User: A loop phenylalanine, next to a helical tyrosine, marks this site on 1,4-dihydroxy-2-naphthoyl-CoA hydrolase from Burkholderiaceae.

The target: MREMKTPSSQPGAEIGFTWPIRVYYEDTDAGGIVFYANYLKFFERARTEWLRACGIEQSRLASETGTLFIVCSTSLEYHSPARLDDALSIVSRIERLGRASVDFVQEAWRDGTRLATGTVRVGCVDAVSLRPAALAPAVLGALRRGPPPDGLNSGPDRGADRTKPGMSTADE

The starting 77-residue minibinder: SDFFSGPITLEIDVSFDEDGNLIAKVTMKNDKGEEEEAELSWKDNNVYYFSDKGMEIYLEDNYLVIKFDGEEVRIKL

How do they meet?

Model: The structures are computer models, and every binding effect is a prediction drawn from them. The binder's first strand pairs with the target strand from C72 to Y78, while its later strands cover target F35 and the adjoining helix.

User: Binder V14 rests on target V71 and C72, and binder E71 on target D29. Weaker or stronger: the binder with V14I+E71N?

Model: Far weaker, by prediction. No reliable bound arrangement emerges, so contacts cannot explain the drop.

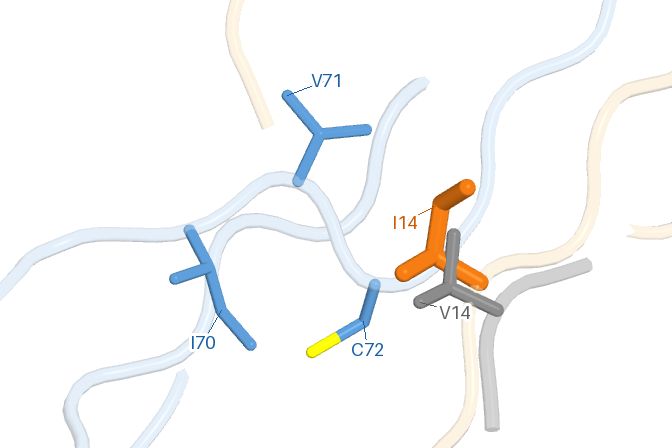
V14I near target I70, V71 and C72, with the old side chain gray, the new orange and the target's residues blue. Only one of the repeated predictions is pictured each time, with dashes for its possible hydrogen bonds; the text counts only contacts that most of the models share.

User: Binder F68 lies against target F35. Predict the consequence of F68W+E71N for target engagement.

Model: Probably weaker engagement. W68 still meets F35, but N71 only grazes target T28 and D29. Asparagine may be too short here, though neither change is isolated.

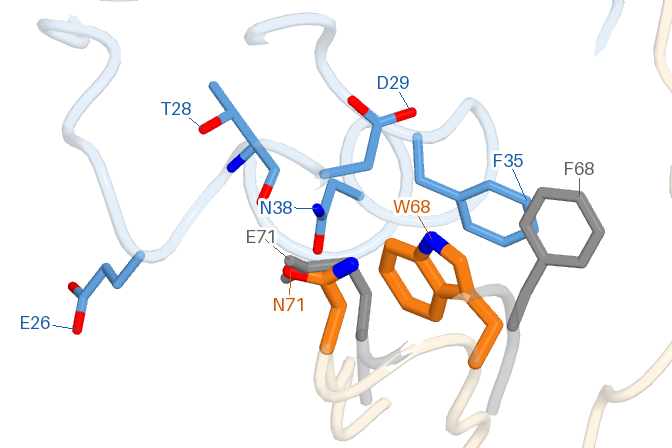
E71N and F68W near target T28, D29 and F35.

User: Binder F16 touches target I70. If you tried V14M+F16I, what would you anticipate?

Model: A predicted decline. M14 keeps target C72 but loses V71, and I16 trades target I70 for L130. Giving up that hydrophobic stretch of strand may be the cost.

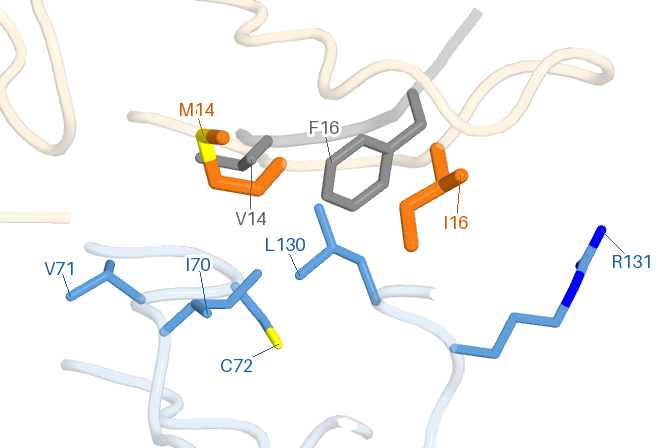
V14M and F16I near target I70, V71, C72 and L130.

User: Binder T9 meets target E77, and binder L10 meets target Y36. Does T9F+L10V weaken binding?

Model: No, predicted binding looks unaffected, and the starting design stays. F9 spans target S75 and E77, while V10 keeps Y36 and the backbone hydrogen bond to target L76, which may suffice.

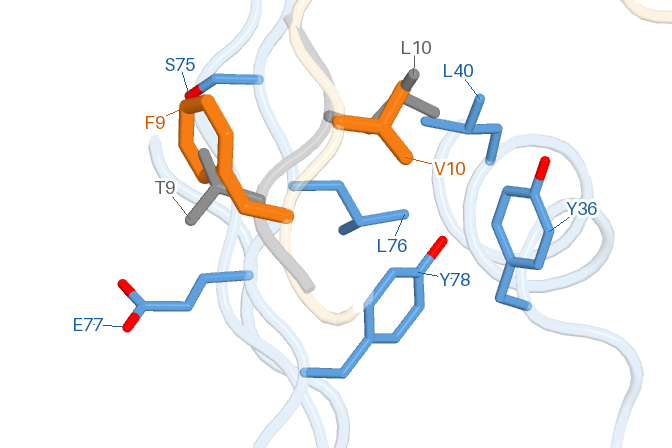
L10V and T9F near target Y36, S75, L76 and E77.

User: Binder P7 skims target Y78 and H79, and binder I66 contacts target F35. Would P7Y+I66L bind better or worse than the best design so far?

Model: Neither; it is predicted to be about the same. Y7 gains target E77, while L66 leaves F35 and only brushes target A37. Gain and loss may cancel.

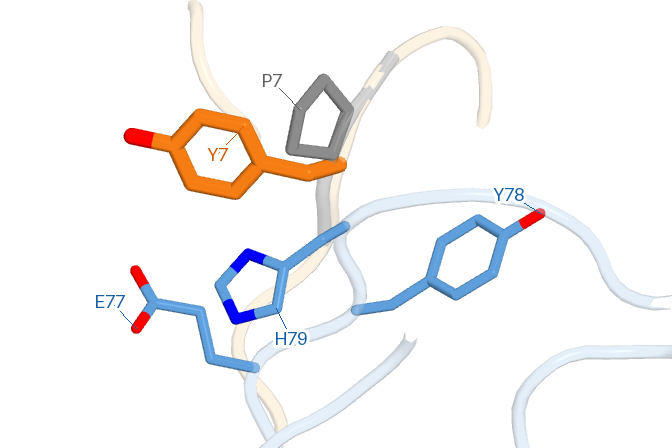
P7Y near target E77, Y78 and H79.

User: Binder D13 grazes target C72 and S73, while binder L77 rests on target V71 and hydrogen-bonds to its backbone. Tell me if D13Q+L77F compromises binding.

Model: Yes, modelled binding is compromised. Q13 settles against S73, but F77 touches V71 without the backbone bond. The bulky ring may pull the binder's end out of line.

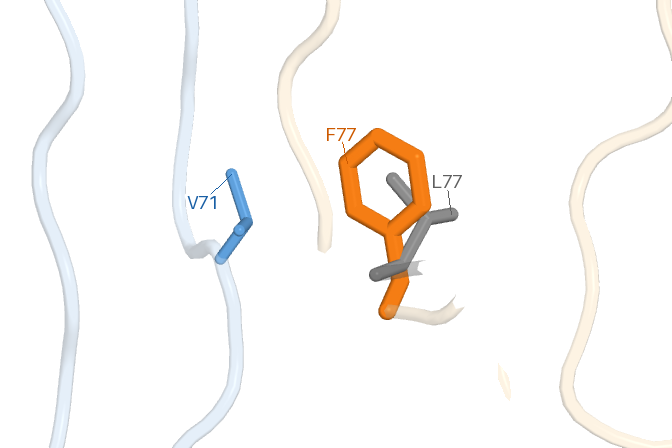
L77F near target V71.

User: Binder F4 brushes target Y36, and binder I12 pairs with and leans on target T74. Weaker or stronger with F4Y+I12S?

Model: Much weaker, as computed, with no dependable pose to inspect. Serine may deprive the pairing strand of hydrophobic support, but that is a guess.

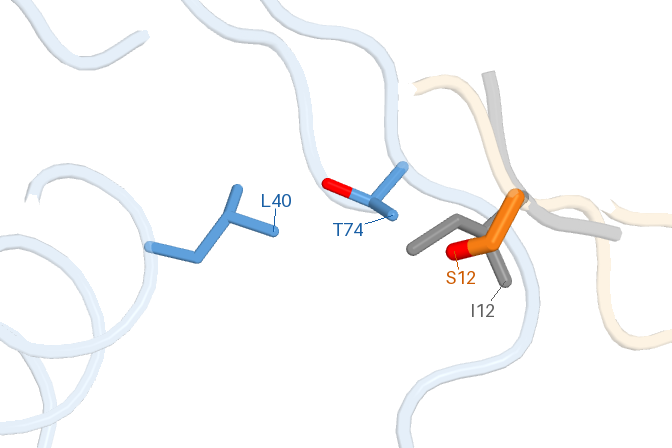
I12S near target L40 and T74.

User: Binder M28 scarcely reaches target Y36. What does I12Q+M28Y do to engagement?

Model: Far weaker engagement is predicted, again without a trustworthy pose. A polar residue at binder position 12 is the common suspect, though Y28 could contribute.

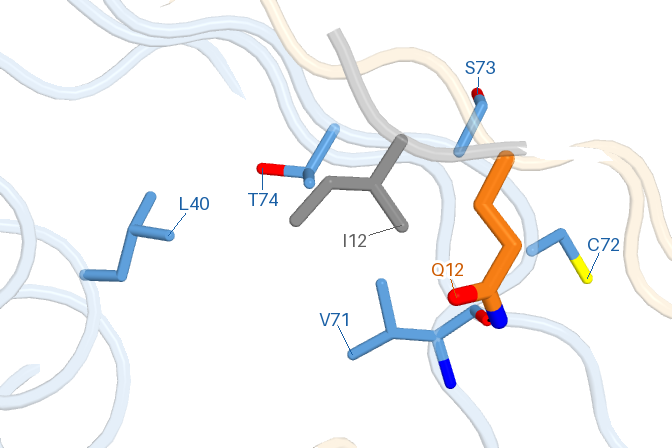
I12Q near target L40, V71 and T74.

User: Binder I8 sits against target Y36 and Y78, and binder I66 against target F35. What would you anticipate from I8L+I66F?

Model: A predicted improvement, making this the best design so far. L8 keeps both tyrosines and the backbone bond to Y78, while F66 reaches target A37 as well as F35. The larger ring plausibly fills that hydrophobic patch better, although the credit belongs to the pair.

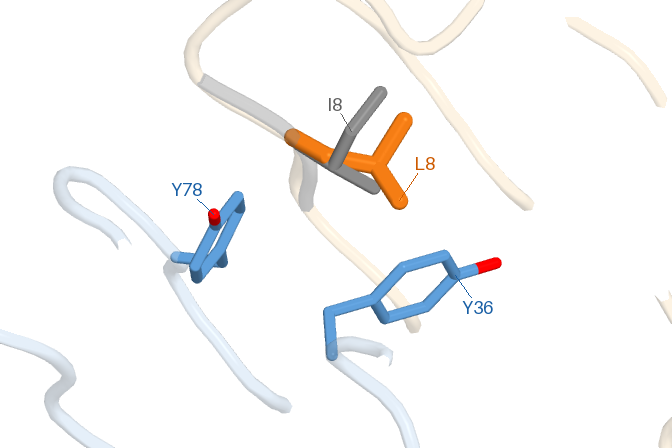
I8L near target Y36 and Y78.

User: On that new design, does M28I+E71Q weaken binding? Binder M28 is at the fringe of target Y36, and binder E71 lies on target D29.

Model: No, it is predicted to strengthen it, and both changes carry forward. I28 remains peripheral, while Q71 contacts target T28 and D29 and hydrogen-bonds to the T28 backbone. A neutral amide probably suits this acidic loop better than a carboxylate, though I28 may contribute too.

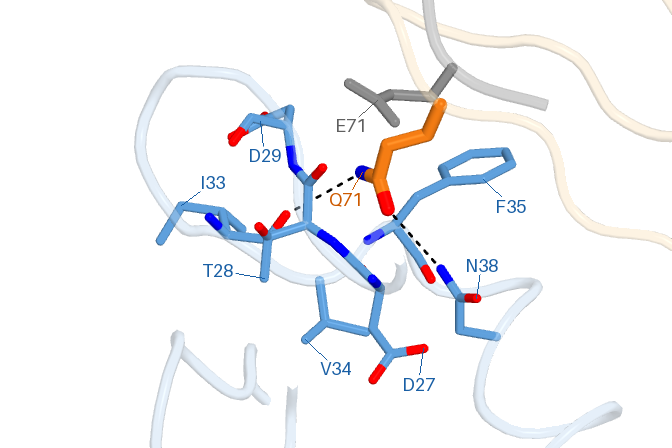
E71Q near target D27, T28, D29 and F35.

User: With binder I12 on target T74 and binder Q71 on that loop, would I12Q+Q71S bind better or worse than the best design so far?

Model: Far worse, in the prediction. Q12 keeps its T74 contacts, and S71 still bonds to target T28 but no longer nestles against the loop. Binder L10 and L77 also lose packing on target L76 and V71, respectively. Hydrogen bonds apparently cannot replace a close fit.

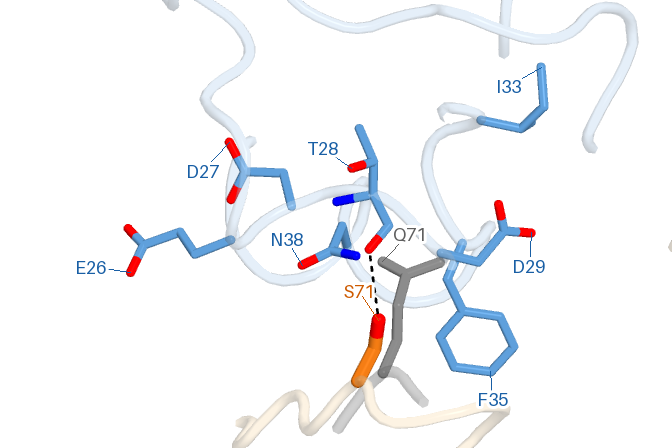
Q71S near target T28, D29 and F35.

User: Binder F4 now rests on target Y36, and binder F68 on target F35. Tell me if F4W+F68L compromises binding.

Model: No, predicted binding is intact, though the changes are not kept. Each new residue retains its partner, suggesting some freedom in hydrophobic size.

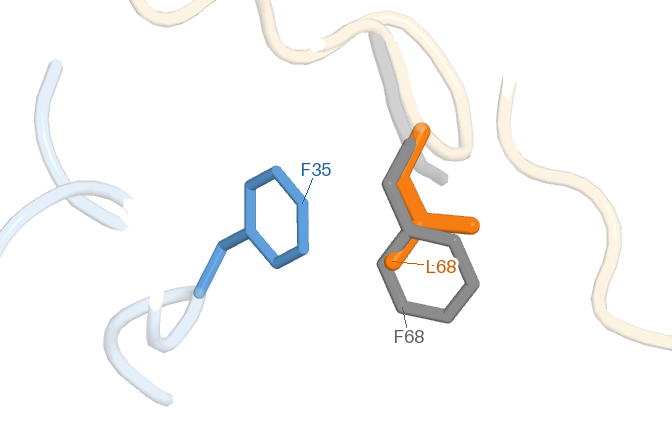
F68L near target F35.

User: Binder L8 contacts target Y36 and Y78, and binder L77 holds target V71. Weaker or stronger with L8Y+L77M?

Model: Far weaker, as modelled. Both positions keep their contacts and backbone bonds, while binder F4 loses Y36. Tyrosine might crowd that corner, but the contacts hardly explain so large a drop.

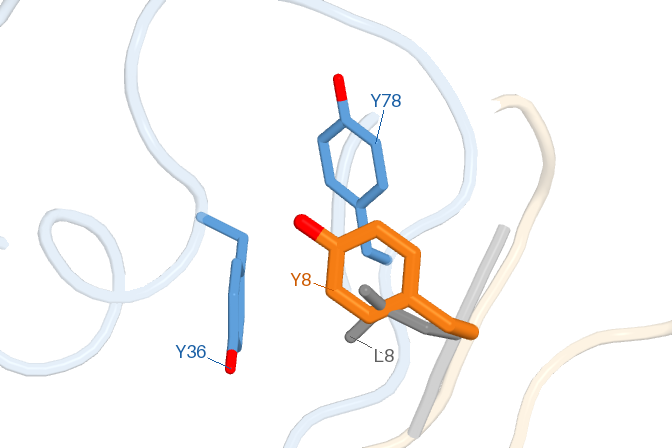
L8Y near target Y36 and Y78.

User: Binder L10 now touches target L40 and L76, and binder Q71 bonds to target T28. Predict the consequence of L10I+Q71E.

Model: Probably weaker engagement. I10 loses L40, and E71 stays on the loop without the hydrogen bond. Glutamate cannot donate that bond and puts negative charge beside target D29, which may account for part of the decline.

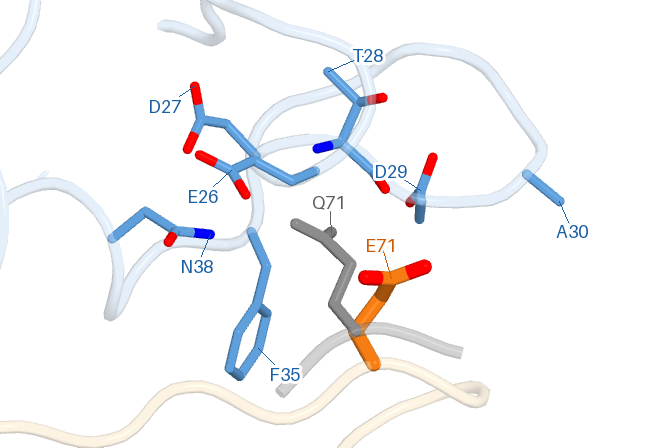
Q71E near target E26, D27, T28 and D29.

User: Binder T9 and I12 lie against target E77 and T74, respectively. What would you anticipate from T9V+I12V?

Model: Essentially no change in predicted binding, so neither is adopted. V9 only skims target L76 and E77, while V12 preserves the T74 contacts. Valine is hydrophobic and beta-branched like isoleucine, which probably suits this strand.

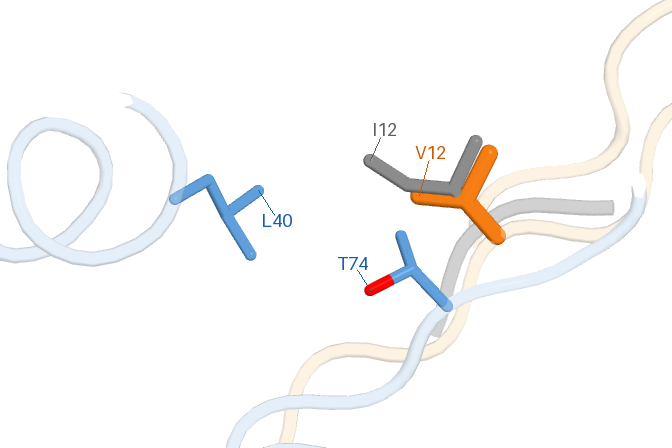
I12V near target L40 and T74.

User: Binder E11 grazes target T74 and S75, and binder F68 meets target F35. Does E11R+F68W weaken binding?

Model: No, computed binding looks unaffected, and the best design so far stands. R11 stays marginal, W68 adds target D29, and binder D69 bonds to the backbone of target A30. Lost packing on target E77 and V71 may offset those gains.

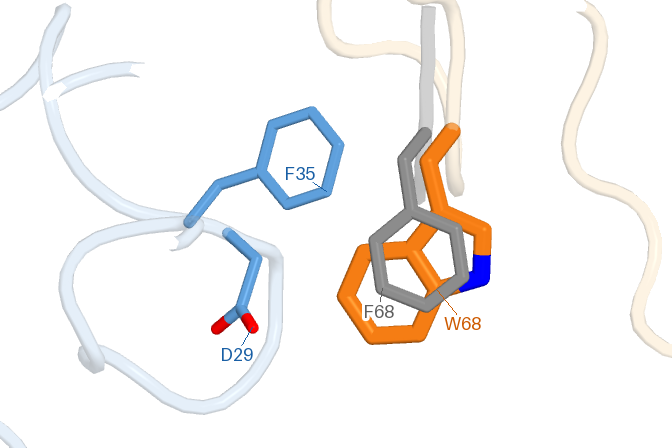
F68W near target D29 and F35.

User: Binder I12 and L77 pair with target T74 and V71, respectively. Would I12L+L77G bind better or worse?

Model: Far worse, by prediction. L12 keeps T74, but G77 loses both the bond and the close contact with V71, and packing thins along target L76 to Y78. Flexible glycine probably frees the binder's end, though L12 may share the blame.

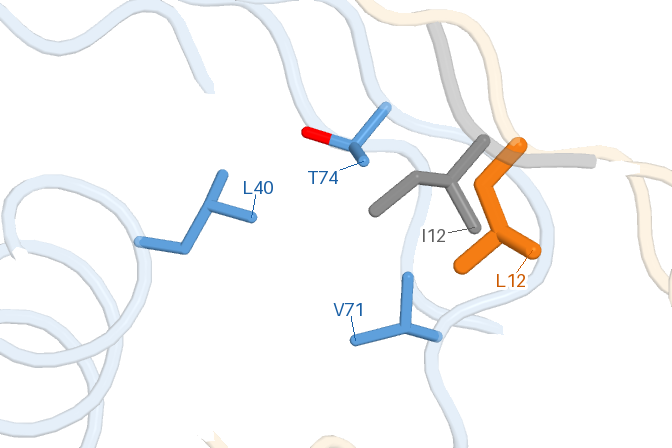
I12L near target L40, V71 and T74.

User: Binder L8 sits on target Y36 and Y78, and binder V14 on target V71 and C72. Tell me if L8I+V14I compromises binding.

Model: Yes, binding is expected to suffer. Both residues keep their partners, and only binder T9 slips off target E77, so the contacts explain little. Position 14 may have scant room beyond valine.

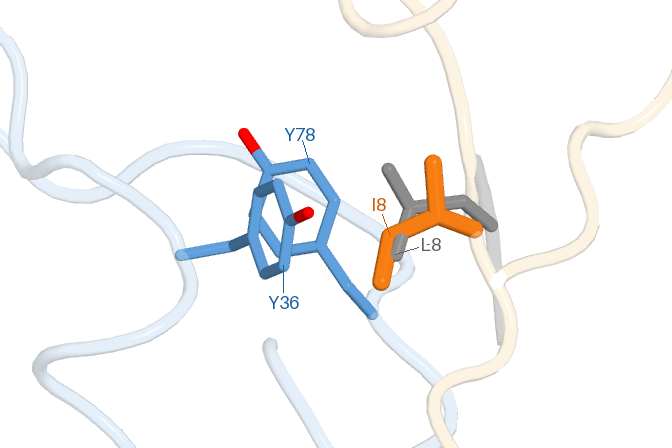
L8I near target Y36 and Y78.

User: Which design comes out best overall?

Model: The one carrying I8L+M28I+I66F+E71Q, predicted to bind far better than the start, with a confidently modelled interface.

Its sequence: SDFFSGPLTLEIDVSFDEDGNLIAKVTIKNDKGEEEEAELSWKDNNVYYFSDKGMEIYLEDNYLVFKFDGQEVRIKL

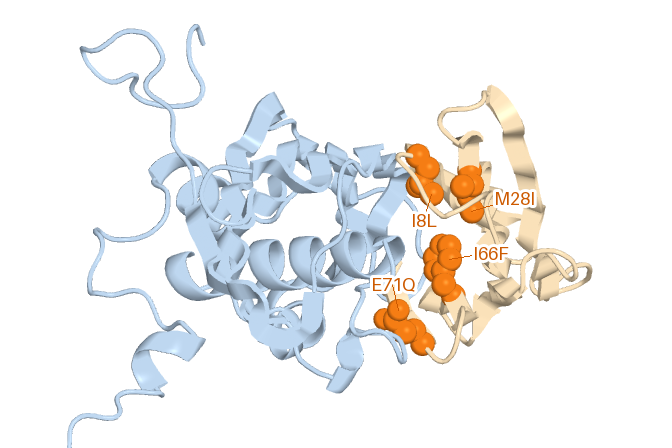
The whole final complex, with the target pale blue, the binder pale orange and side chains that differ from the start as orange spheres.

User: What does this target want from a binder?

Model: The predictions favor a paired strand, with binder positions 8, 10, 12 and 14 bonding to the backbones of target Y78, L76, T74 and C72. Because the changes come in pairs, individual preferences are inferences: leucine at 8, leucine or perhaps valine at 10, isoleucine or valine at 12, and valine at 14. Binder F16 and L77 secure the end by target I70 and V71.

Around target F35, the predictions favor hydrophobic cover from binder M55, F66, V73 and position 68, where size seems flexible, with binder I75 on target L40. The acidic loop at target T28 and D29 appears best served by glutamine at binder 71.

They disfavor variants with polar residues at binder 12, larger ones at 14, tyrosine at 8, short or acidic side chains at 71, or phenylalanine, methionine or glycine in place of L77.